The target is an isochorismatase-like domain-containing protein from Desulfovibrionaceae.

Target sequence: MPVLVLVDVQKEYIAEGRPFCLETIGPSLDNLRKLLAHARAKGWKVIHMRHQQNAECFTYGSEYSEFIDGFGPQGDEKSLLKSDFSCFSSPEFQALADRYRNQEIIVAGYGATMCCLSTLVDAHHRGYDFTFVTDATCAKRTARFGEQDMREHIVDIMSAFGNLTTTEEVLNRPDED

Starting minibinder sequence: DDDDEDERRLIRSLAKLLYLFLEYLEKKGGFDDEQGTIYFPDNDSSISIEVLIDIFLHMFDWINYNFRRRRRRR

Modelled complex:
Amino acid sequence: MPVLVLVDVQKEYIAEGRPFCLETIGPSLDNLRKLLAHARAKGWKVIHMRHQQNAECFTYGSEYSEFIDGFGPQGDEKSLLKSDFSCFSSPEFQALADRYRNQEIIVAGYGATMCCLSTLVDAHHRGYDFTFVTDATCAKRTARFGEQDMREHIVDIMSAFGNLTTTEEVLNRPDED
Amino acid sequence: DDDDEDERRLIRSLAKLLYLFLEYLEKKGGFDDEQGTIYFPDNDSSISIEVLIDIFLHMFDWINYNFRRRRRRR
């Protein structure tokens, strides 16, 4: 069975007036809801990464650090904190990734450019073969590239560091026991 | 202060990401000076150097936003 890792699906990315909110987050958020529901229906392990820091964004104790409604742990699902880009900055995540090394680790969430990319590059360097769901993420625009173009560029980079899949491909996988 | 330590840690994390990119490129990739691209033969894909620059500028701007605003308030 795969393990689903949801990266930083938090209100900072959708709250009005936030400097790094993701304007085109809607479709990917819908896909994340489908992925989470599917993982729960199949009995997959789920890890919820949550970014918190003592700074202007993802501020500890603020609403902006809260999970987006419908996300966050249920039952025996794990919720892990980090204050750095890569999920491997969490010692608990490092231990869980090692425990599940013989399973497919499927990653989705936000932001594509910083936390997701950093996690995949870090995972590759550590000898993991993570899978990333390319339509279940979003990237903040830059001076040169709009959000959609930026996401496509980040996904292209990710192909060098992990496996790529889509939400529909994950949902349509044949049952394996 | 604690904020200064957090900022320095994130700058080191940004530098680590750059190091991992360069290590990968040295091991597997090839730089094309004329096209301004980096080729990844295992995936038959290319990355414009401008994309890489924008990634690191974005991460640096994010770090600066998170900690420089606090400094201006002091």

All structures and outcomes described here are computed, and none rests on a binding measurement.

The first step, W62F, alters a residue in the binder's second helix that rests against the target's Phe20, Phe58, Phe85 and Met114. Predicted affinity is about the same, and the starting design remains the parent sequence. Phenylalanine keeps these partners and adds Cys57, suggesting that a smaller aromatic ring suffices in this hydrophobic patch.

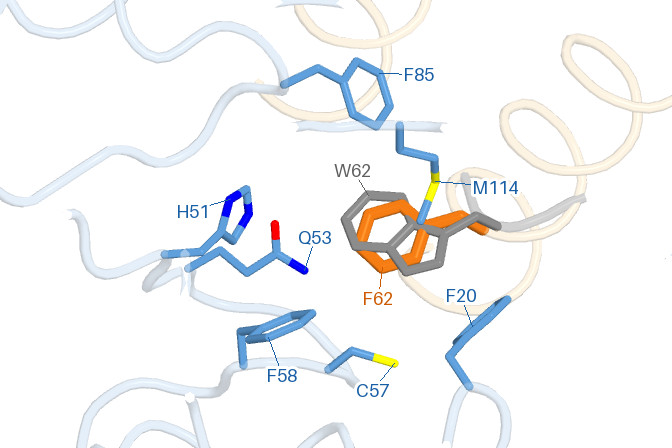
W62F is shown with the old side chain in gray, the new one in orange and target residues, including Phe20, Phe58, Phe85 and Met114, in blue. Throughout, dashed lines are the polar contacts of just the one model drawn; the description keeps to bonds found in a majority of the models.

One turn along, N66I replaces an asparagine that touches the target's Ala55 and hydrogen-bonds to Gln53 and the backbone of Glu56 and Cys57. The predicted effect is strongly negative, and the mutation is discarded. Isoleucine lies against Phe20, Ala55 and Cys57, but its side chain cannot form hydrogen bonds, which probably leaves the loop's polar groups unsatisfied. Farther away, the binder also loses contact with the target's Leu117.

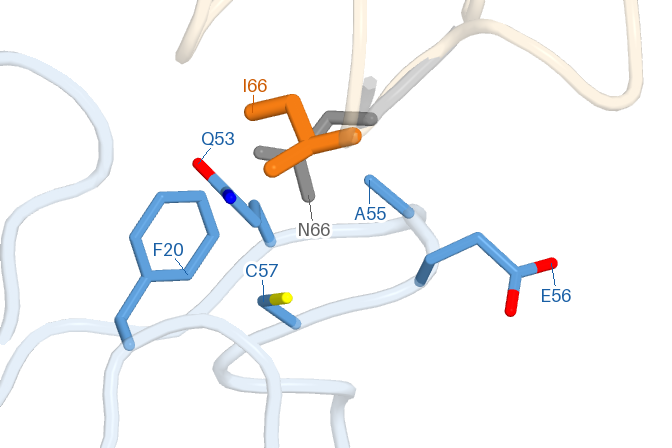
N66I is shown with the target's Phe20, Gln53, Ala55, Glu56 and Cys57.

Step 3, V51A, trims a valine in the same helix that contacts the target's Phe145 and His153. With predicted affinity essentially unchanged, valine stays. Alanine reaches His153 but not Phe145, so the latter contact seems to contribute little from this position.

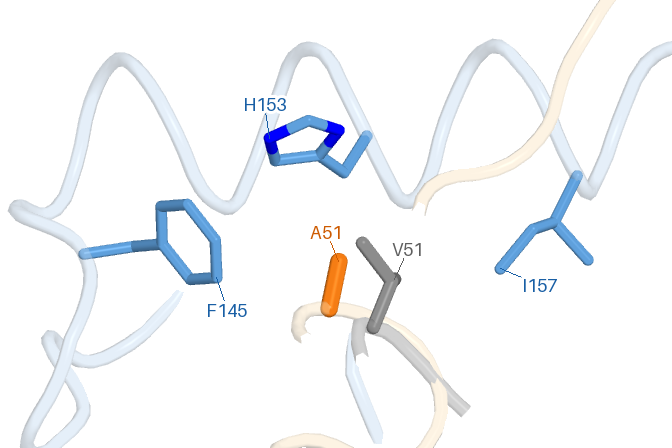
V51A appears beside the target's Phe145, His153 and Ile157.

In the binder's third strand, S48P replaces a serine with no stable contact to the target. Predicted affinity is higher, and this variant becomes the parent sequence. Proline only grazes the target's His153, but binder Ile47 now meets that histidine, and binder Val51 and Ile55 reach Met150, while a few contacts elsewhere lapse. Proline restricts the backbone, so it may help by positioning its neighbors just ahead of the second helix.

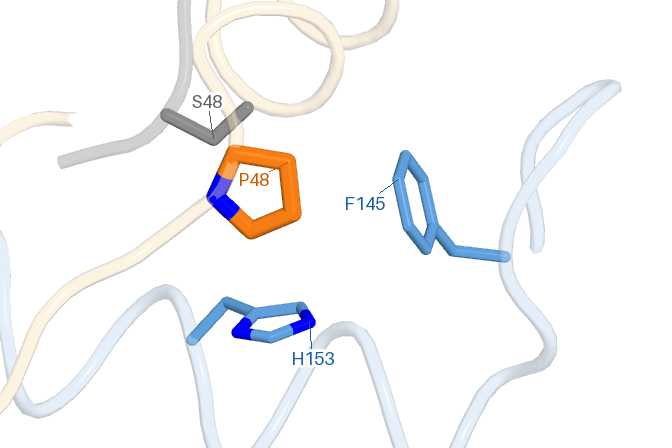
S48P is shown near the target's Phe145 and His153.

Step 5 introduces H58Q in the second helix, where histidine sits against the target's Phe20, Met114 and Lys140. The predicted effect is neutral, and the parent sequence is retained. Glutamine gives up Phe20 but hydrogen-bonds to Thr113 and the backbone of Lys140 and Arg141. The new bonds may simply offset the lost ring contact.

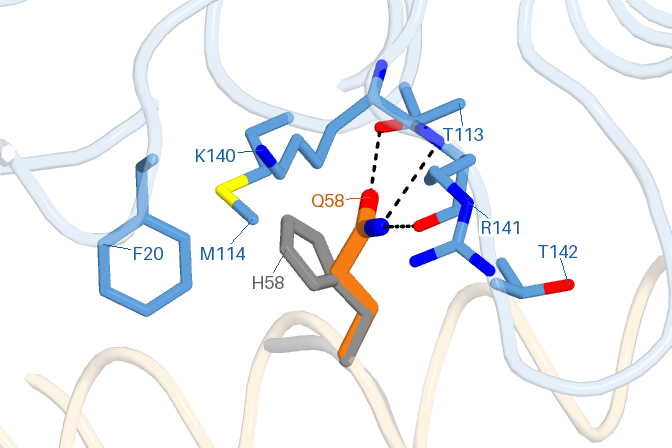
H58Q is drawn with the target's Phe20, Thr113, Met114, Lys140 and Arg141.

Near the binder's N-terminus, D6E lengthens an aspartate that has no lasting partner on the target. Predicted affinity hardly moves, so the mutation is set aside. Glutamate forms a hydrogen bond to the target's Gln53 while binder Asn66 loses its own bond to that residue, an exchange that apparently yields no net gain.

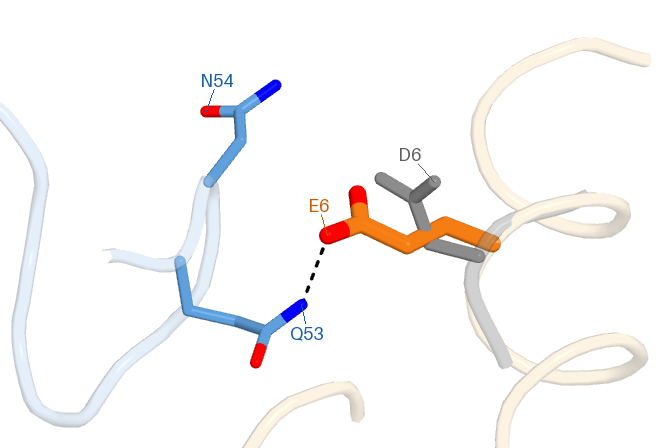
D6E is shown beside the target's Gln53 and Asn54.

Step 7, R70A, removes an arginine late in the second helix that hydrogen-bonds to the backbone of the target's Asn54. No appreciable change in affinity is predicted, and arginine is kept. Alanine makes no persistent contact, which suggests that this peripheral bond is worth little, perhaps because water can replace it.

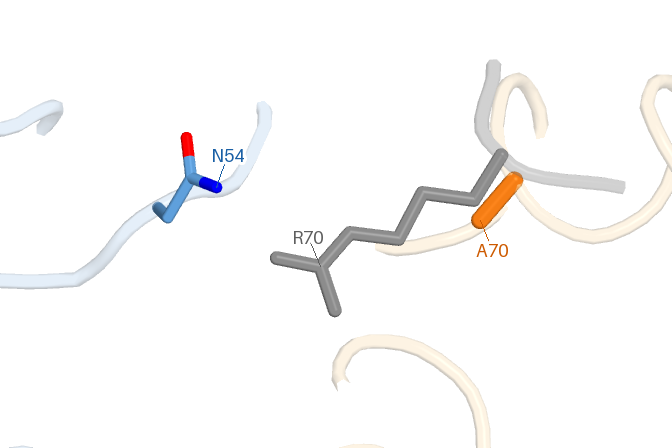
R70A is shown next to the target's Asn54.

In the first helix, F21V shrinks a phenylalanine that lies against the target's Val121, Ile157 and Phe161. Here the predicted effect is positive, and the mutation joins S48P in the parent sequence. Valine retains only Phe161, while binder Leu17 gains contact with the target's Leu117. The smaller side chain may let the helix settle more comfortably against this hydrophobic surface, although the contacts alone do not establish the cause.

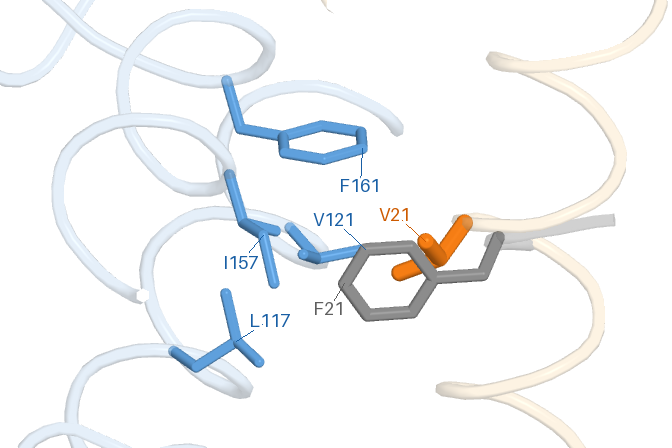
F21V is drawn among the target's Leu117, Val121, Ile157 and Phe161.

Step 9 makes N43R in a binder loop, where asparagine hydrogen-bonds to the target's Asp156 and touches Ser159. Predicted affinity stays level, and the mutation is not adopted. Arginine keeps Ser159 and forms a salt bridge with Asp156, while binder Ser45 loses contact with that aspartate and several other contacts shift. Trading one polar link for another seems to bring no advantage.

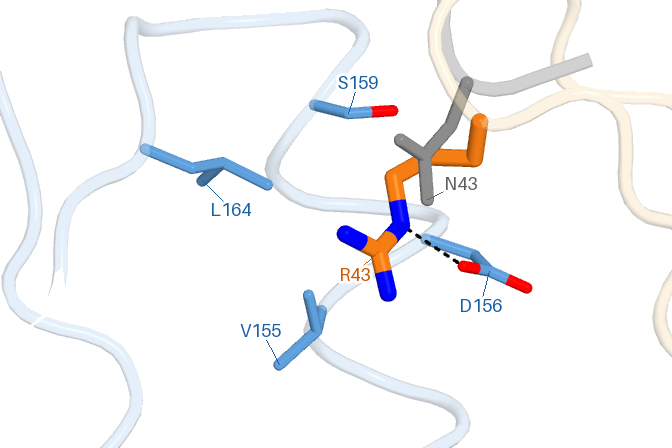
N43R is shown with the target's Asp156 and Ser159.

H58Q is next applied to the parent sequence carrying both S48P and F21V, in which the histidine still touches the target's Phe20, Met114 and Lys140. Again the predicted effect is neutral, and histidine stays. Glutamine makes the same trade of Phe20 for hydrogen bonds to Thr113 and the backbone of Lys140 and Arg141, so the balance appears independent of F21V.

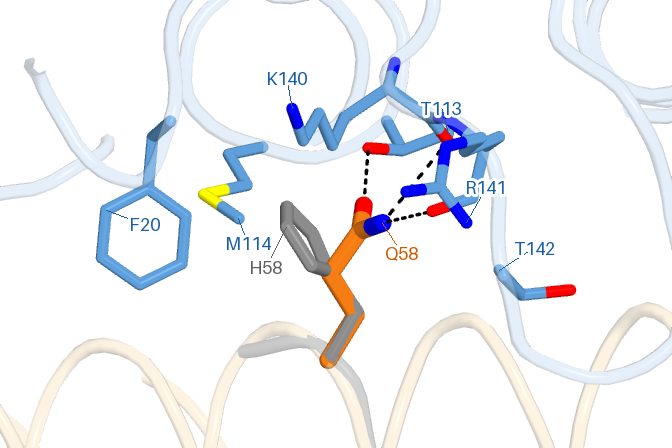
H58Q appears with the target's Phe20, Thr113, Lys140 and Arg141.

Step 11 revisits W62F, with the tryptophan now touching the target's Gln53 as well as Phe20, Phe58, Phe85 and Met114. The variant matches the parent sequence in predicted affinity and is not carried forward. Phenylalanine exchanges Gln53 for Cys57 and preserves the rest, consistent with the shared hydrophobic contacts being the ones that matter.

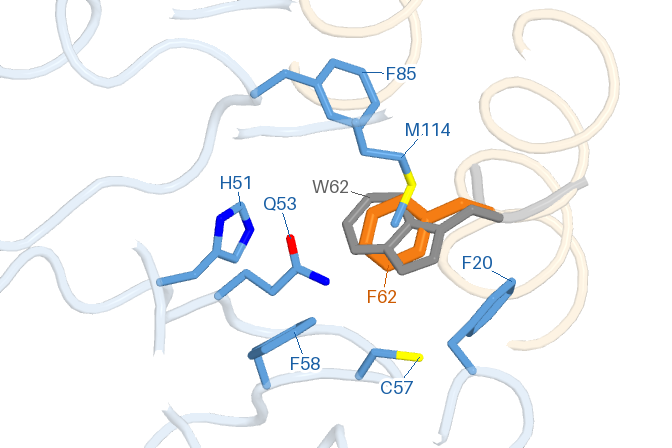
W62F is shown among the target's Phe20, Gln53, Cys57, Phe58, Phe85 and Met114.

D6E also returns, at a binder aspartate that still lacks a regular target contact. Its predicted effect is negligible, leaving the parent sequence intact. Glutamate once more bonds to the target's Gln53 as binder Asn66 lets go, so the two side chains may compete for this partner.

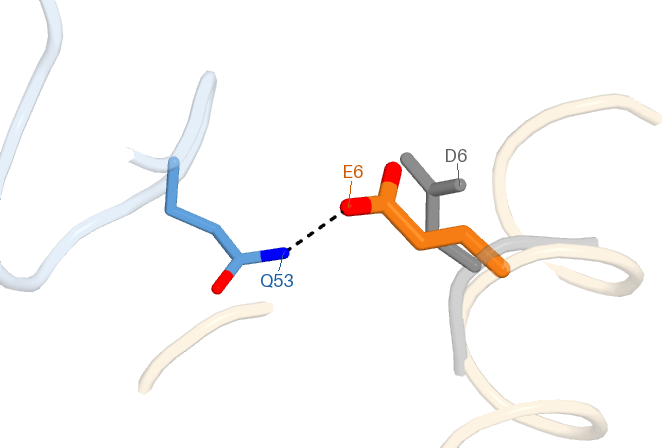
D6E is drawn beside the target's Gln53.

In step 13, K16R replaces a lysine in the first helix that only brushes the target's Asp122. Predicted affinity is neither higher nor lower, and lysine remains. Arginine does form a salt bridge with Asp122, but the cost of stripping water from the charges and restraining a flexible side chain may cancel the benefit.

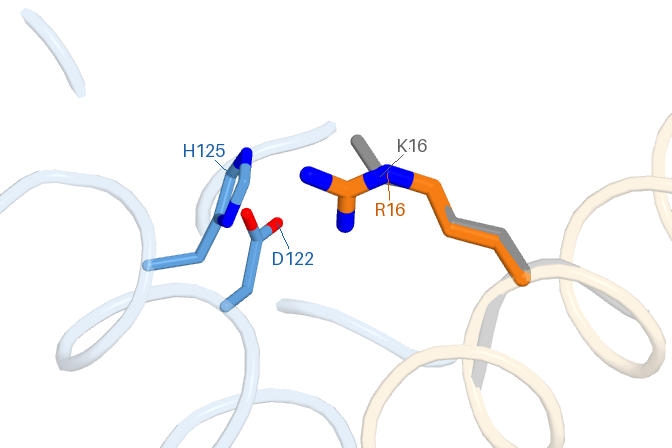
K16R is shown near the target's Asp122 and His125.

I55V shortens an isoleucine in the second helix that contacts the target's Thr113 and Met150. This leaves predicted affinity much as it was, and the mutation is passed over. Valine keeps Thr113 and loses Met150, implying that the longer reach of isoleucine is dispensable.

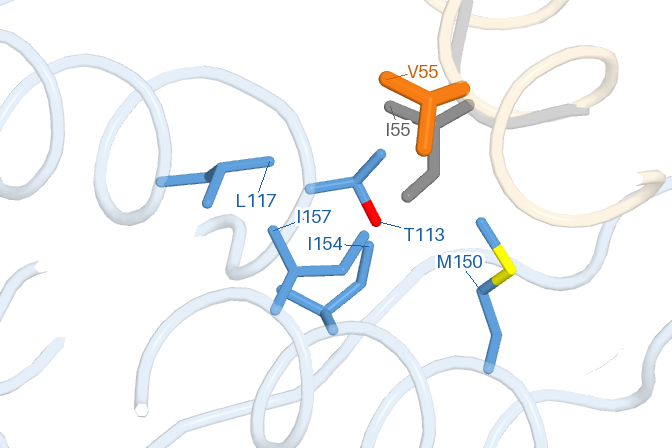
I55V is drawn with the target's Thr113, Leu117 and Met150.

Step 15, Y65F, removes the hydroxyl from a binder tyrosine lying along the target's Pro19, Phe20, Glu56 and Cys57. The predicted effect is neutral, so tyrosine is retained. Phenylalanine keeps every one of these contacts, which suggests that the ring supplies them without help from the hydroxyl.

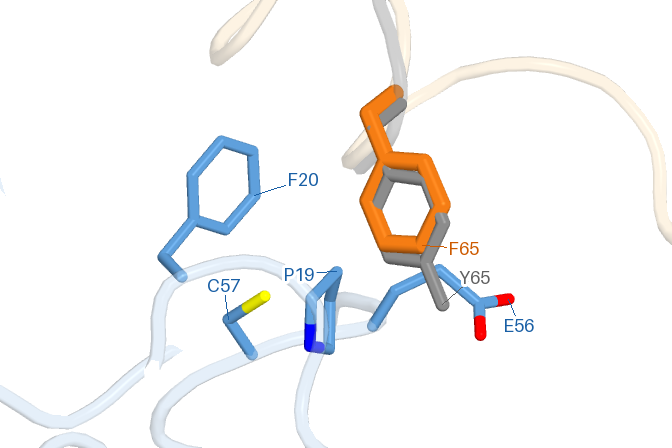
Y65F is shown against the target's Pro19, Phe20, Glu56 and Cys57.

R70G deletes the binder side chain that hydrogen-bonds to the backbone of the target's Asn54. Predicted affinity shows no real change, and the parent sequence stands. Like alanine, glycine finds no stable partner. It usually destabilizes helices, but this position may be too near the chain's end for that to matter.

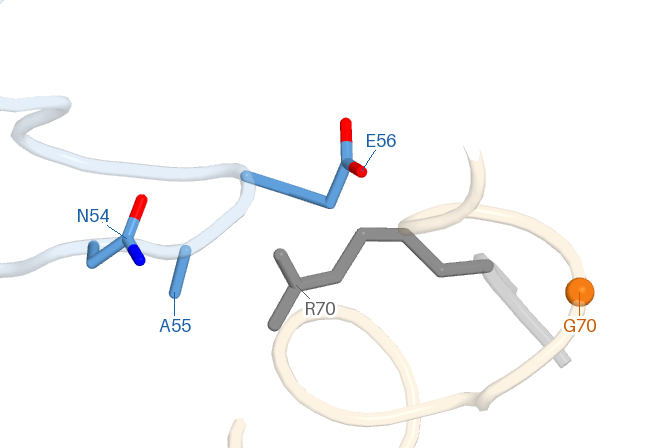
R70G appears beside the target's Asn54, Ala55 and Glu56.

Step 17, I55T, puts a polar residue in place of the binder isoleucine touching the target's Thr113 and Met150. The predicted effect is close to nil, and isoleucine stays. Threonine holds only Thr113, and binder Trp62 loses contact with the target's Phe58. As valine is also tolerated, a compact branched side chain seems sufficient here, with or without a hydroxyl.

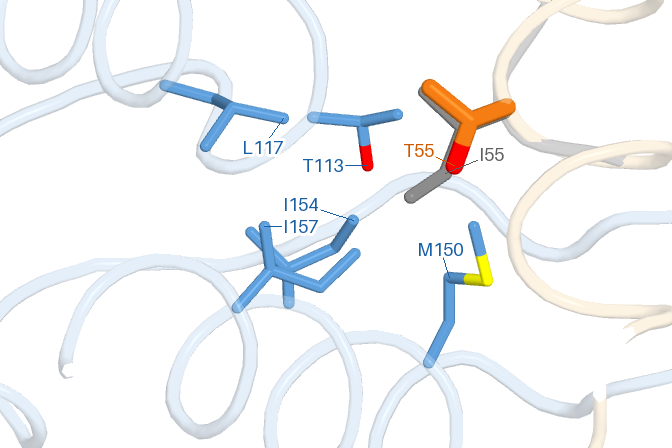
I55T is shown with the target's Thr113, Leu117 and Met150.

The best design overall combines S48P and F21V. Its predicted affinity is higher than that of the starting design, and its interface is modelled with confidence.

Final sequence: DDDDEDERRLIRSLAKLLYLVLEYLEKKGGFDDEQGTIYFPDNDSSIPIEVLIDIFLHMFDWINYNFRRRRRRR

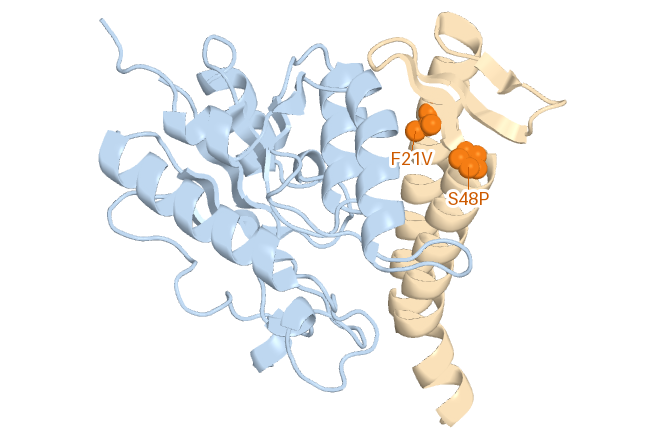
The whole final complex is shown with the target in pale blue, the binder in pale orange and the side chains that differ from the start as orange spheres.

Against this target, the predictions favor hydrophobic packing supported by well-placed polar groups. The clearest preference is for the binder's Asn66, whose amide bonds to the target loop from Gln53 to Cys57; a nonpolar replacement such as isoleucine is best avoided. Beside it, aromatic rings at binder positions 62 and 65 cover the target's Phe20 and its surroundings, and phenylalanine serves equally well at either. The predictions also prefer proline to serine at position 48, and compact valine to bulky phenylalanine at position 21, facing the target's Phe161.

The rest of the modelled interface includes positions that were never varied, so their importance is inferred from contacts alone. The binder's nonpolar Leu10, Met59 and Ile63 gather around the target's Phe85, and Leu17 and Leu20 meet Val121. Binder Arg9 and Asp54 pair with the opposite charges of the target's Asp84 and Arg144.

Elsewhere the predictions are permissive. Binder positions 51 and 55 accept smaller side chains, position 58 takes histidine or glutamine, and position 70 needs no side chain at all. New hydrogen bonds or salt bridges from positions 6, 16 and 43 bring no predicted gain in affinity, so an added contact is not by itself evidence of a better design.